# Minibinder mutations against a RelE/ParE family toxin

The target was a type II toxin-antitoxin system RelE/ParE family toxin from Hyphomicrobiales.

Target sequence: MECRIVFHAKAEAELEQLYEDIAERASPAVAWNFVVGIRDHCLGLSTFPQRGTERVEIMPGLRIIGYRRAVSIVFAVDGERVLILGIFYAGRNITPELLEERL

Starting binder sequence: SMTRAEREERRRQLEDTLALTEEAYRRAKAGTLPPEQESYVLTLIFAVAGGDPDVDYNAMSFEEVLIHQHGRIKRQLAALN

Computed backbone of the complex, before any changes:
């Protein structure tokens, strides 16, 4: 069974910010390639949505996977849907307040 | 195939990224690089140099990733000649 991958608007905004950060430091082409890599990694959850670590202490059903040790992808599985809730640098402190309005 | 201008730009990107990798390694050893800055540095390095699909970078330490990516950058620079 495949889950549908849905990006929360704030996760899309975080991807856009990440693009801008990289484009400023390197180039638009380099930034594009990295962000596409993140999107592809997220799309991989369609067949393996139970990947990553469940972080119940933040919120029941919340999961986090890493991308290249640099980026954390925060998501939740809702039936046959995976909702991508947030995209952060891996060192970011992720709190319930940051995410609770995104569910 | 790349144009001469594209090759020159790629070389500059790789050289700058190599310098970043080496500086990040020095700062990590000195204990002067906060975790969020580690993630930012890796983001730039991977954005420029890419990664090996057979490697689980999430299972590696920051310094192990830097050593790995340093080798990748050096090989990519050599391939431009």
């Amino acid at each position: 069974m495949e889950c549908r991958i849905v990006f929360h608007a704030k996760a899309e905004a975080e991807l856009e910010q990440l693009y801008e950060d990289i484009a400023e430091r390197a180039s638009p082409a380099v930034a594009w390639n990295f962000v596409v890599g993140i999107r592809d990694h997220c799309l991989g959850l369609s067949t393996f949505p139970q990947r990553g670590t469940e972080r119940v202490e933040i919120m029941p059903g919340l999961r986090i996977i890493g991308y290249r040790r640099a980026v954390s992808i925060v998501f939740a599985v809702d039936g046959e849907r995976v909702l991508i809730l947030g995209i952060f640098y891996a060192g970011r402190n992720i709190t319930p307040e940051l995410l609770e309005e995104r569910l | 195939s790349m144009t001469r201008a594209e090759r020159e730009e790629r070389r500059r990107q790789l050289e700058d990224t190599l310098a970043l990798t080496e500086e990040a390694y020095r700062r990590a050893k000195a204990g002067t690089l906060p975790p969020e800055q580690e993630s930012y540095v890796l983001t730039l390095i991977f954005a420029v140099a890419g990664g090996d699909p057979d490697v689980d970078y999430n299972a590696m330490s920051f310094e192990e990733v830097l050593i790995h990516q340093h080798g990748r950058i050096k090989r990519q620079l050599a391939a431009l000649n």

Every structure and effect on binding described here came from computation, not experiment.

## The second helix and the loop beside target Arg68

The first design changed binder phenylalanine 46 to glutamate and methionine 60 to glutamine, and was predicted to bind far worse than the starting sequence. Phe46, in the second helix, had rested against target Phe34 and Arg68, while the loop backbone at Met60 had hydrogen-bonded to target Arg69. The mutant could not be placed reliably. A charge beside the target's aromatic ring may have been costly, but the mutations were not separated.

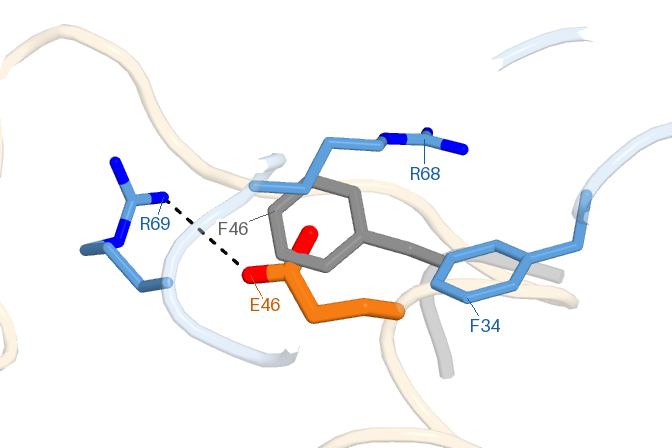
Phenylalanine 46 to glutamate, with the old side chain in gray, the new one in orange and target Phe34, Arg68 and Arg69 in blue. Only one of the repeated predictions is pictured each time, with dashes for its possible hydrogen bonds; the description keeps to bonds found in a majority of the models.

The sequence with glutamate 38 to aspartate, valine 48 to tyrosine and asparagine 58 to threonine bound far more loosely in the prediction. Binder Glu38 had formed a salt bridge with target Arg69, Val48 had grazed target Ala26 and Val30, and Asn58 had hydrogen-bonded to the target backbone at Gly66 and Arg69. No dependable complex emerged, so shorter polar side chains and added bulk both remained possible causes.

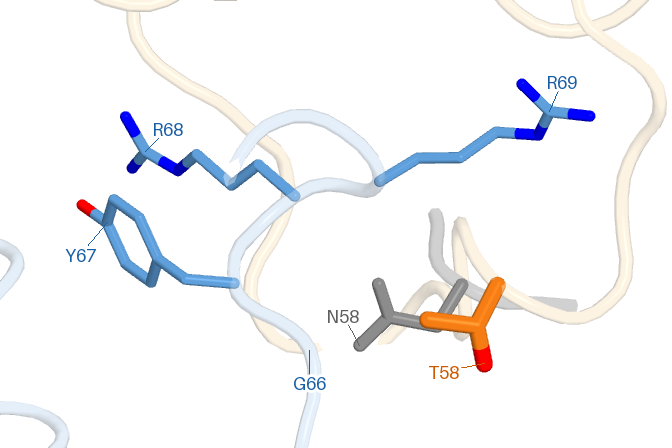
Asparagine 58 to threonine, beside target Gly66, Tyr67, Arg68 and Arg69.

With glutamate 36 to glutamine, phenylalanine 46 to aspartate and glycine 50 to alanine, the binder's engagement was expected to be impaired. Position 36 still lacked a steady partner, and position 50 still only brushed target Arg68. Asp46 kept contact with target Phe34 and Arg68 and added a salt bridge to the latter, which perhaps did not repay the cost of partly burying a carboxylate.

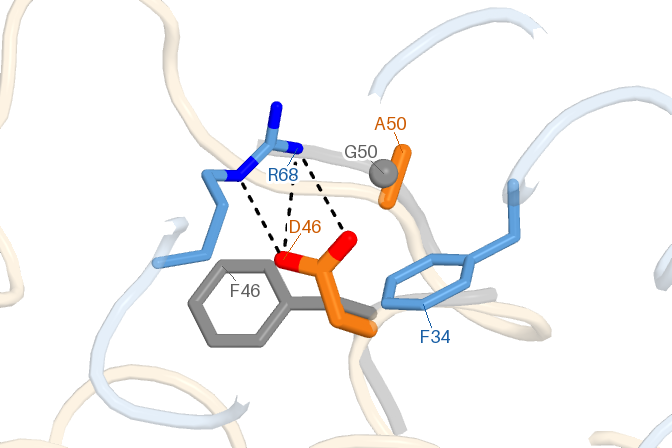
Phenylalanine 46 to aspartate and glycine 50 to alanine, near target Phe34 and Arg68.

For the design with alanine 47 to valine and asparagine 58 to glutamine, predicted affinity fell sharply. Binder Ala47 had sat against target Ile22 and Phe34, where a branched side chain may not have fitted. The longer glutamine could also have spoiled the loop's hydrogen bonds to the target backbone, but the complex was too uncertain to show either effect.

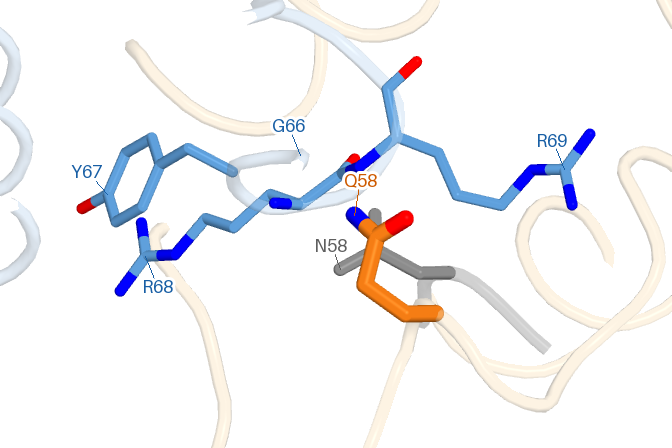
Asparagine 58 to glutamine, alongside target Gly66 through Arg69.

After glutamine 13 to arginine, glycine 51 to aspartate and phenylalanine 62 to aspartate, the modelled interface was much less stable. Position 13, in the first helix, traded a hydrogen bond to target Ser27 for contact with target Ala26. Binder Asp51 and Asp62 formed salt bridges with target Arg68 and Arg69, respectively. However, binder Leu42 came away from target Arg69 and Ala70, and Phe46 from target Phe34, suggesting that the lost packing outweighed the new charge pairs.

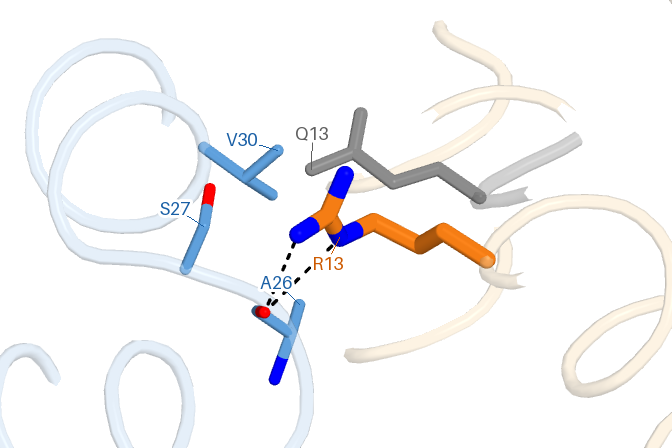
Glutamine 13 to arginine, near target Ala26, Ser27 and Val30.

## The hydrophobic patch around target Ile22 and Phe34

Relative to the incumbent, still the starting sequence, a design combining threonine 43 to valine, phenylalanine 46 to alanine and alanine 47 to serine was predicted to bind better. It became the new incumbent. Val43 kept threonine's contacts with target Ile22, Phe34 and Tyr89 and also reached Leu18 and Ala70, while binder positions 46 and 47 kept their partners. Exchanging a hydroxyl for a methyl group plausibly suited this nonpolar patch, although that mutation was never tested alone.

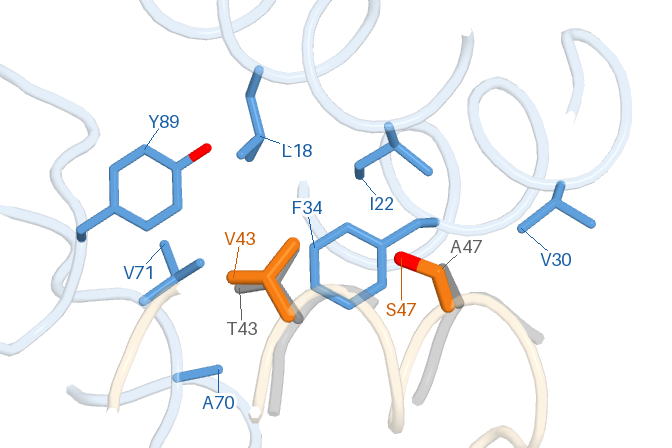
Threonine 43 to valine and alanine 47 to serine, among target Leu18, Ile22, Phe34, Ala70 and Tyr89.

The sequence that returned alanine 46 to phenylalanine bound with about the same computed tightness, and the incumbent kept alanine. Both side chains touched target Phe34 and Arg68, so the large ring apparently added little there.

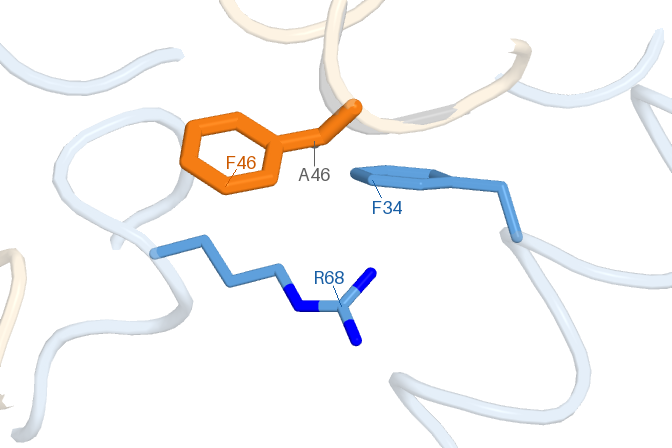
Alanine 46 to phenylalanine, beside target Phe34 and Arg68.

When the binder took on leucine 42 to phenylalanine, leucine 44 to alanine and glycine 50 to serine, its predicted engagement was severely impaired. Leu42 had lain against target Arg69 and Ala70, Leu44 against target Arg25, and Gly50 just within reach of target Arg68. Crowding at 42 or lost packing at 44 could have been responsible, but there was no trustworthy bound structure to check.

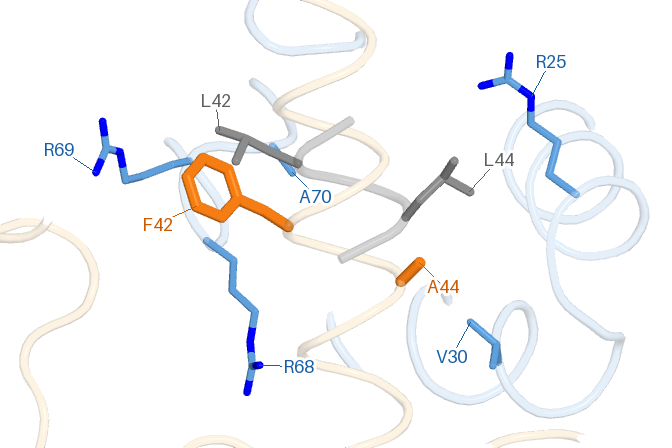
Leucine 42 to phenylalanine and leucine 44 to alanine, near target Arg25, Arg69 and Ala70.

With valine 41 to tyrosine and serine 47 to alanine, predicted affinity rose, and both mutations were carried forward. Tyr41 made no lasting contact with the target. Ala47 met target Ile22 and Phe34 as serine had, and its methyl group may have suited them better. Elsewhere, binder Glu38 gained a salt bridge to target Arg69 and Ser39 a hydrogen bond to the backbone of target Ala90, though some packing at binder positions 40 and 43 was lost. Neither mutation could be credited individually.

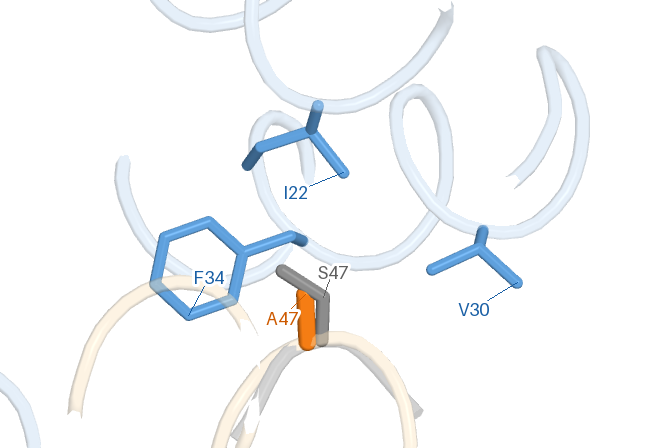
Serine 47 to alanine, facing target Ile22, Val30 and Phe34.

The interface after glutamate 9 to lysine, tyrosine 40 to leucine and alanine 47 to glycine was computed to be far less stable. Position 9 had no steady contact either way, and Leu40 leaned on target Arg25 in place of a backbone hydrogen bond. Gly47 lost target Ile22 and only skimmed Val30 and Phe34. Glycine may have left a gap and loosened the helix, although the other mutations could have contributed.

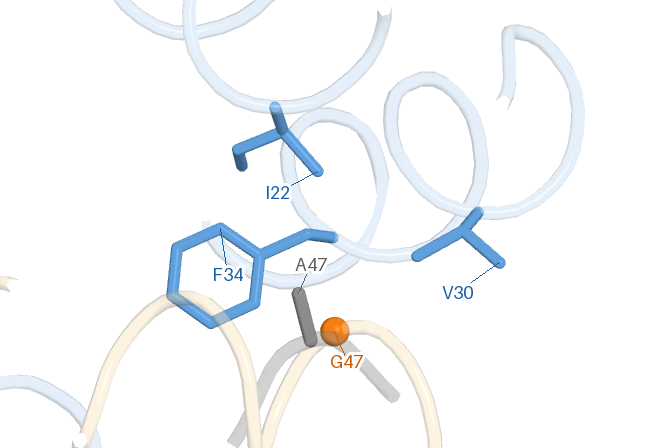
Alanine 47 to glycine, with target Ile22, Val30 and Phe34.

Changing only alanine 47 to leucine gave a design predicted to bind far worse than the incumbent. No convincing arrangement on the target was found. Since leucine is nonpolar and favors helices, the likeliest explanation was too little room against target Ile22 and Phe34.

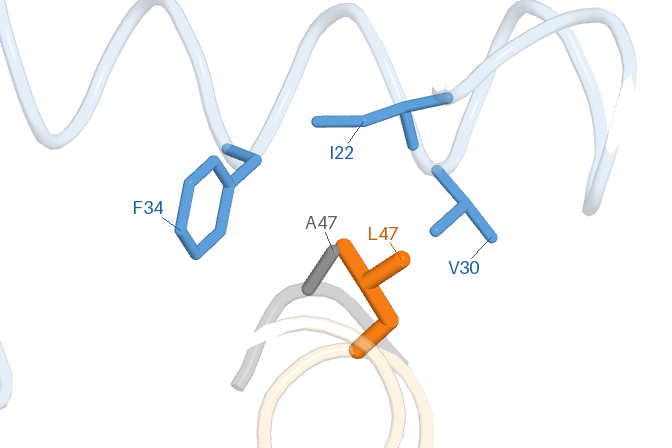
Alanine 47 to leucine, next to target Ile22, Val30 and Phe34.

The sequence containing valine 43 to leucine was modelled as binding more loosely. Leu43 reached target Leu18 and Phe34 as well as Ile22, Ala70 and Tyr89, but the salt bridge from binder Glu38 to target Arg69 disappeared. The longer side chain may have nudged the helix out of position even as it touched more of the patch.

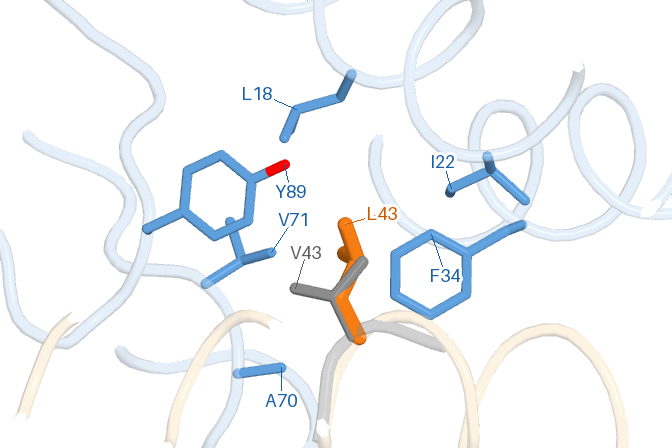
Valine 43 to leucine, among target Leu18, Ile22, Phe34, Ala70 and Tyr89.

## The flanking helices and the binding face of the second helix

With threonine 17 to isoleucine, alanine 28 to tyrosine and lysine 74 to arginine, engagement was expected to be roughly preserved, and the incumbent stayed. None of these positions in the first and third helices held steady contact with the target, before or after. The binder's Glu38 salt bridge and a Tyr40 backbone hydrogen bond dropped out without evident cost, so their loss alone did not seem enough to weaken a design.

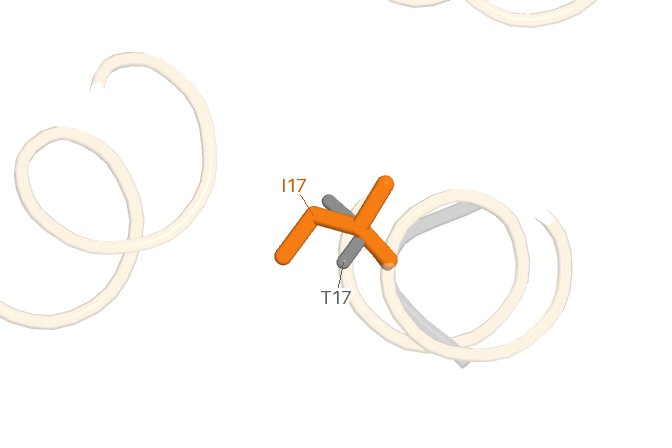
Threonine 17 to isoleucine, with no target residue close enough to draw.

For the alanine 46 to histidine design, computed affinity rose, making it the incumbent. His46 retained contact with target Phe34 and Arg68 and added a hydrogen bond to the Arg68 backbone. Histidine offers both a flat ring and hydrogen-bonding nitrogens without a negative charge. That combination could explain why it helped where phenylalanine had made no clear difference and designs with acidic residues had lost ground.

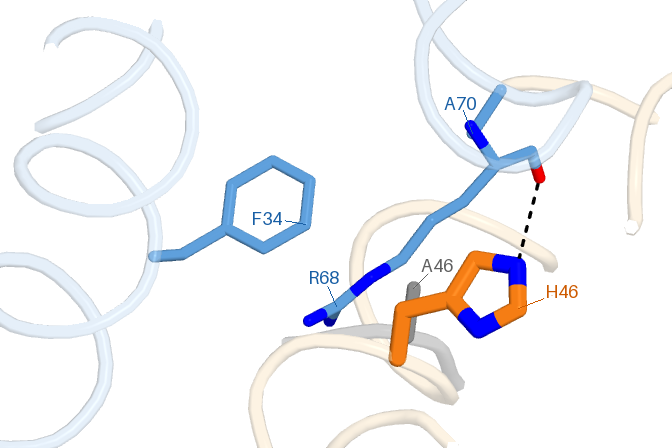
Alanine 46 to histidine, beside target Phe34, Arg68 and Ala70.

After glutamine 13 to methionine, the modelled interface was about as stable as before, and glutamine was retained. Methionine replaced the hydrogen bond to target Ser27 with nonpolar contact against target Ala26 and Val30, apparently an even trade.

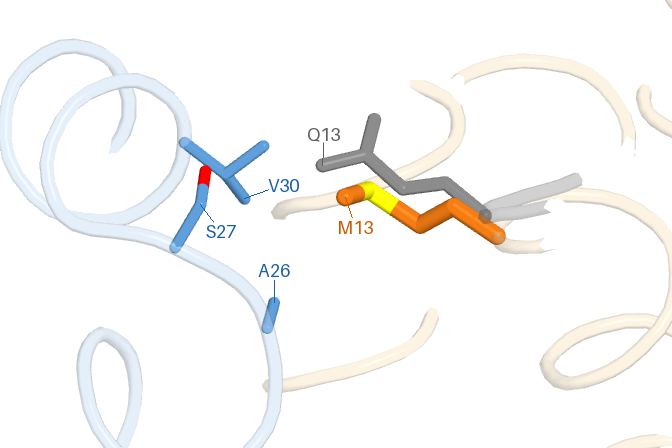
Glutamine 13 to methionine, near target Ala26, Ser27 and Val30.

Compared with the incumbent, valine 43 to phenylalanine gave far worse predicted binding. The ring touched target Ile22, Phe34, Ala70 and Tyr89 but not Leu18, and binder Gln13 lost its hydrogen bond to target Ser27. As with leucine, the side chain was probably too large for the helix to settle properly.

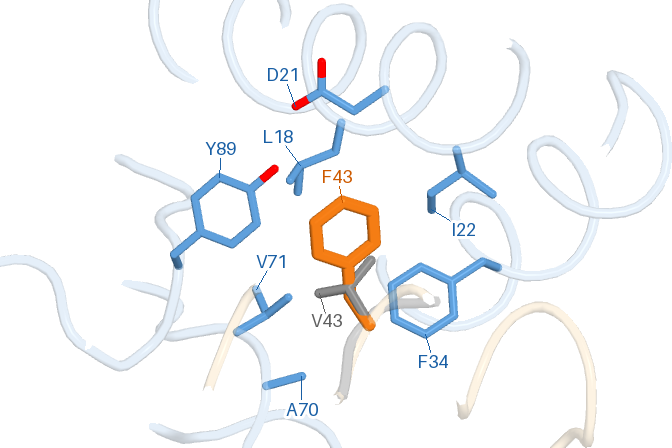
Valine 43 to phenylalanine, among target Leu18, Ile22, Phe34, Ala70 and Tyr89.

The sequence with serine 39 to threonine and tyrosine 40 to valine was predicted to bind more loosely. Thr39 still touched target Ala90, but lost serine's contact with target Tyr89 and its hydrogen bonds to the backbone of Ala90 and Gly91. Val40 only grazed target Arg25 and Tyr89, whereas tyrosine had rested against Tyr89. Either change could have accounted for the decline.

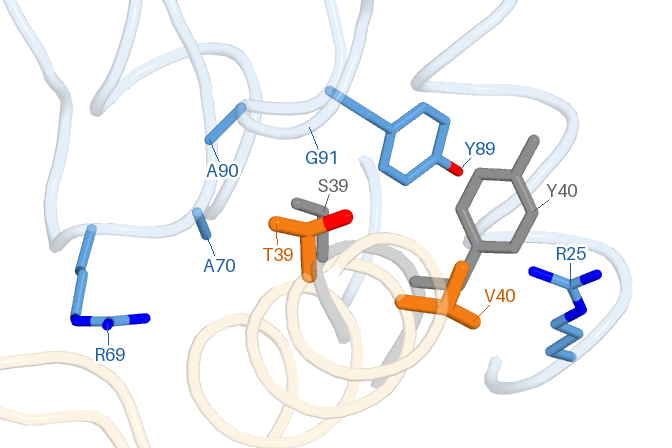
Serine 39 to threonine and tyrosine 40 to valine, near target Arg25, Tyr89, Ala90 and Gly91.

## The whole interface

The best design overall was the one that introduced His46. It differed from the start by valine 41 to tyrosine, threonine 43 to valine and phenylalanine 46 to histidine, and was predicted to bind far better.

Final binder sequence: SMTRAEREERRRQLEDTLALTEEAYRRAKAGTLPPEQESYYLVLIHAVAGGDPDVDYNAMSFEEVLIHQHGRIKRQLAALN

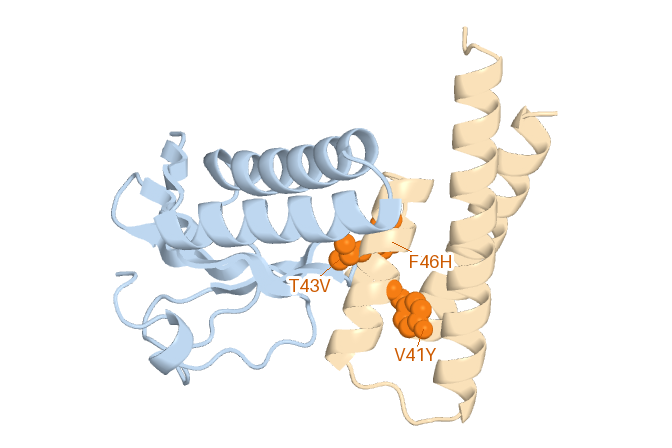
The final complex, with the target in pale blue, the binder in pale orange and side chains that differ from the start as orange spheres.

The predictions favored a second helix that presented compact nonpolar side chains to the patch around target Ile22 and Phe34: valine at binder position 43 and alanine at 47. At 46 they favored histidine, which combined packing with a hydrogen bond to the target backbone. Binder Ser39 and Asn58 supplied further hydrogen bonds to that backbone, Tyr40, Leu42 and Leu44 provided surrounding packing, and Glu38 paired with target Arg69. These supporting residues were changed only in combinations, all unfavorable, so their individual importance remained uncertain. Position 13 accepted either glutamine or methionine.

The clearest things to avoid were larger side chains at 43 and 47. With less certainty, the predictions also disfavored glycine at 47 and new acidic residues near target Arg68 and Arg69, even when those formed salt bridges.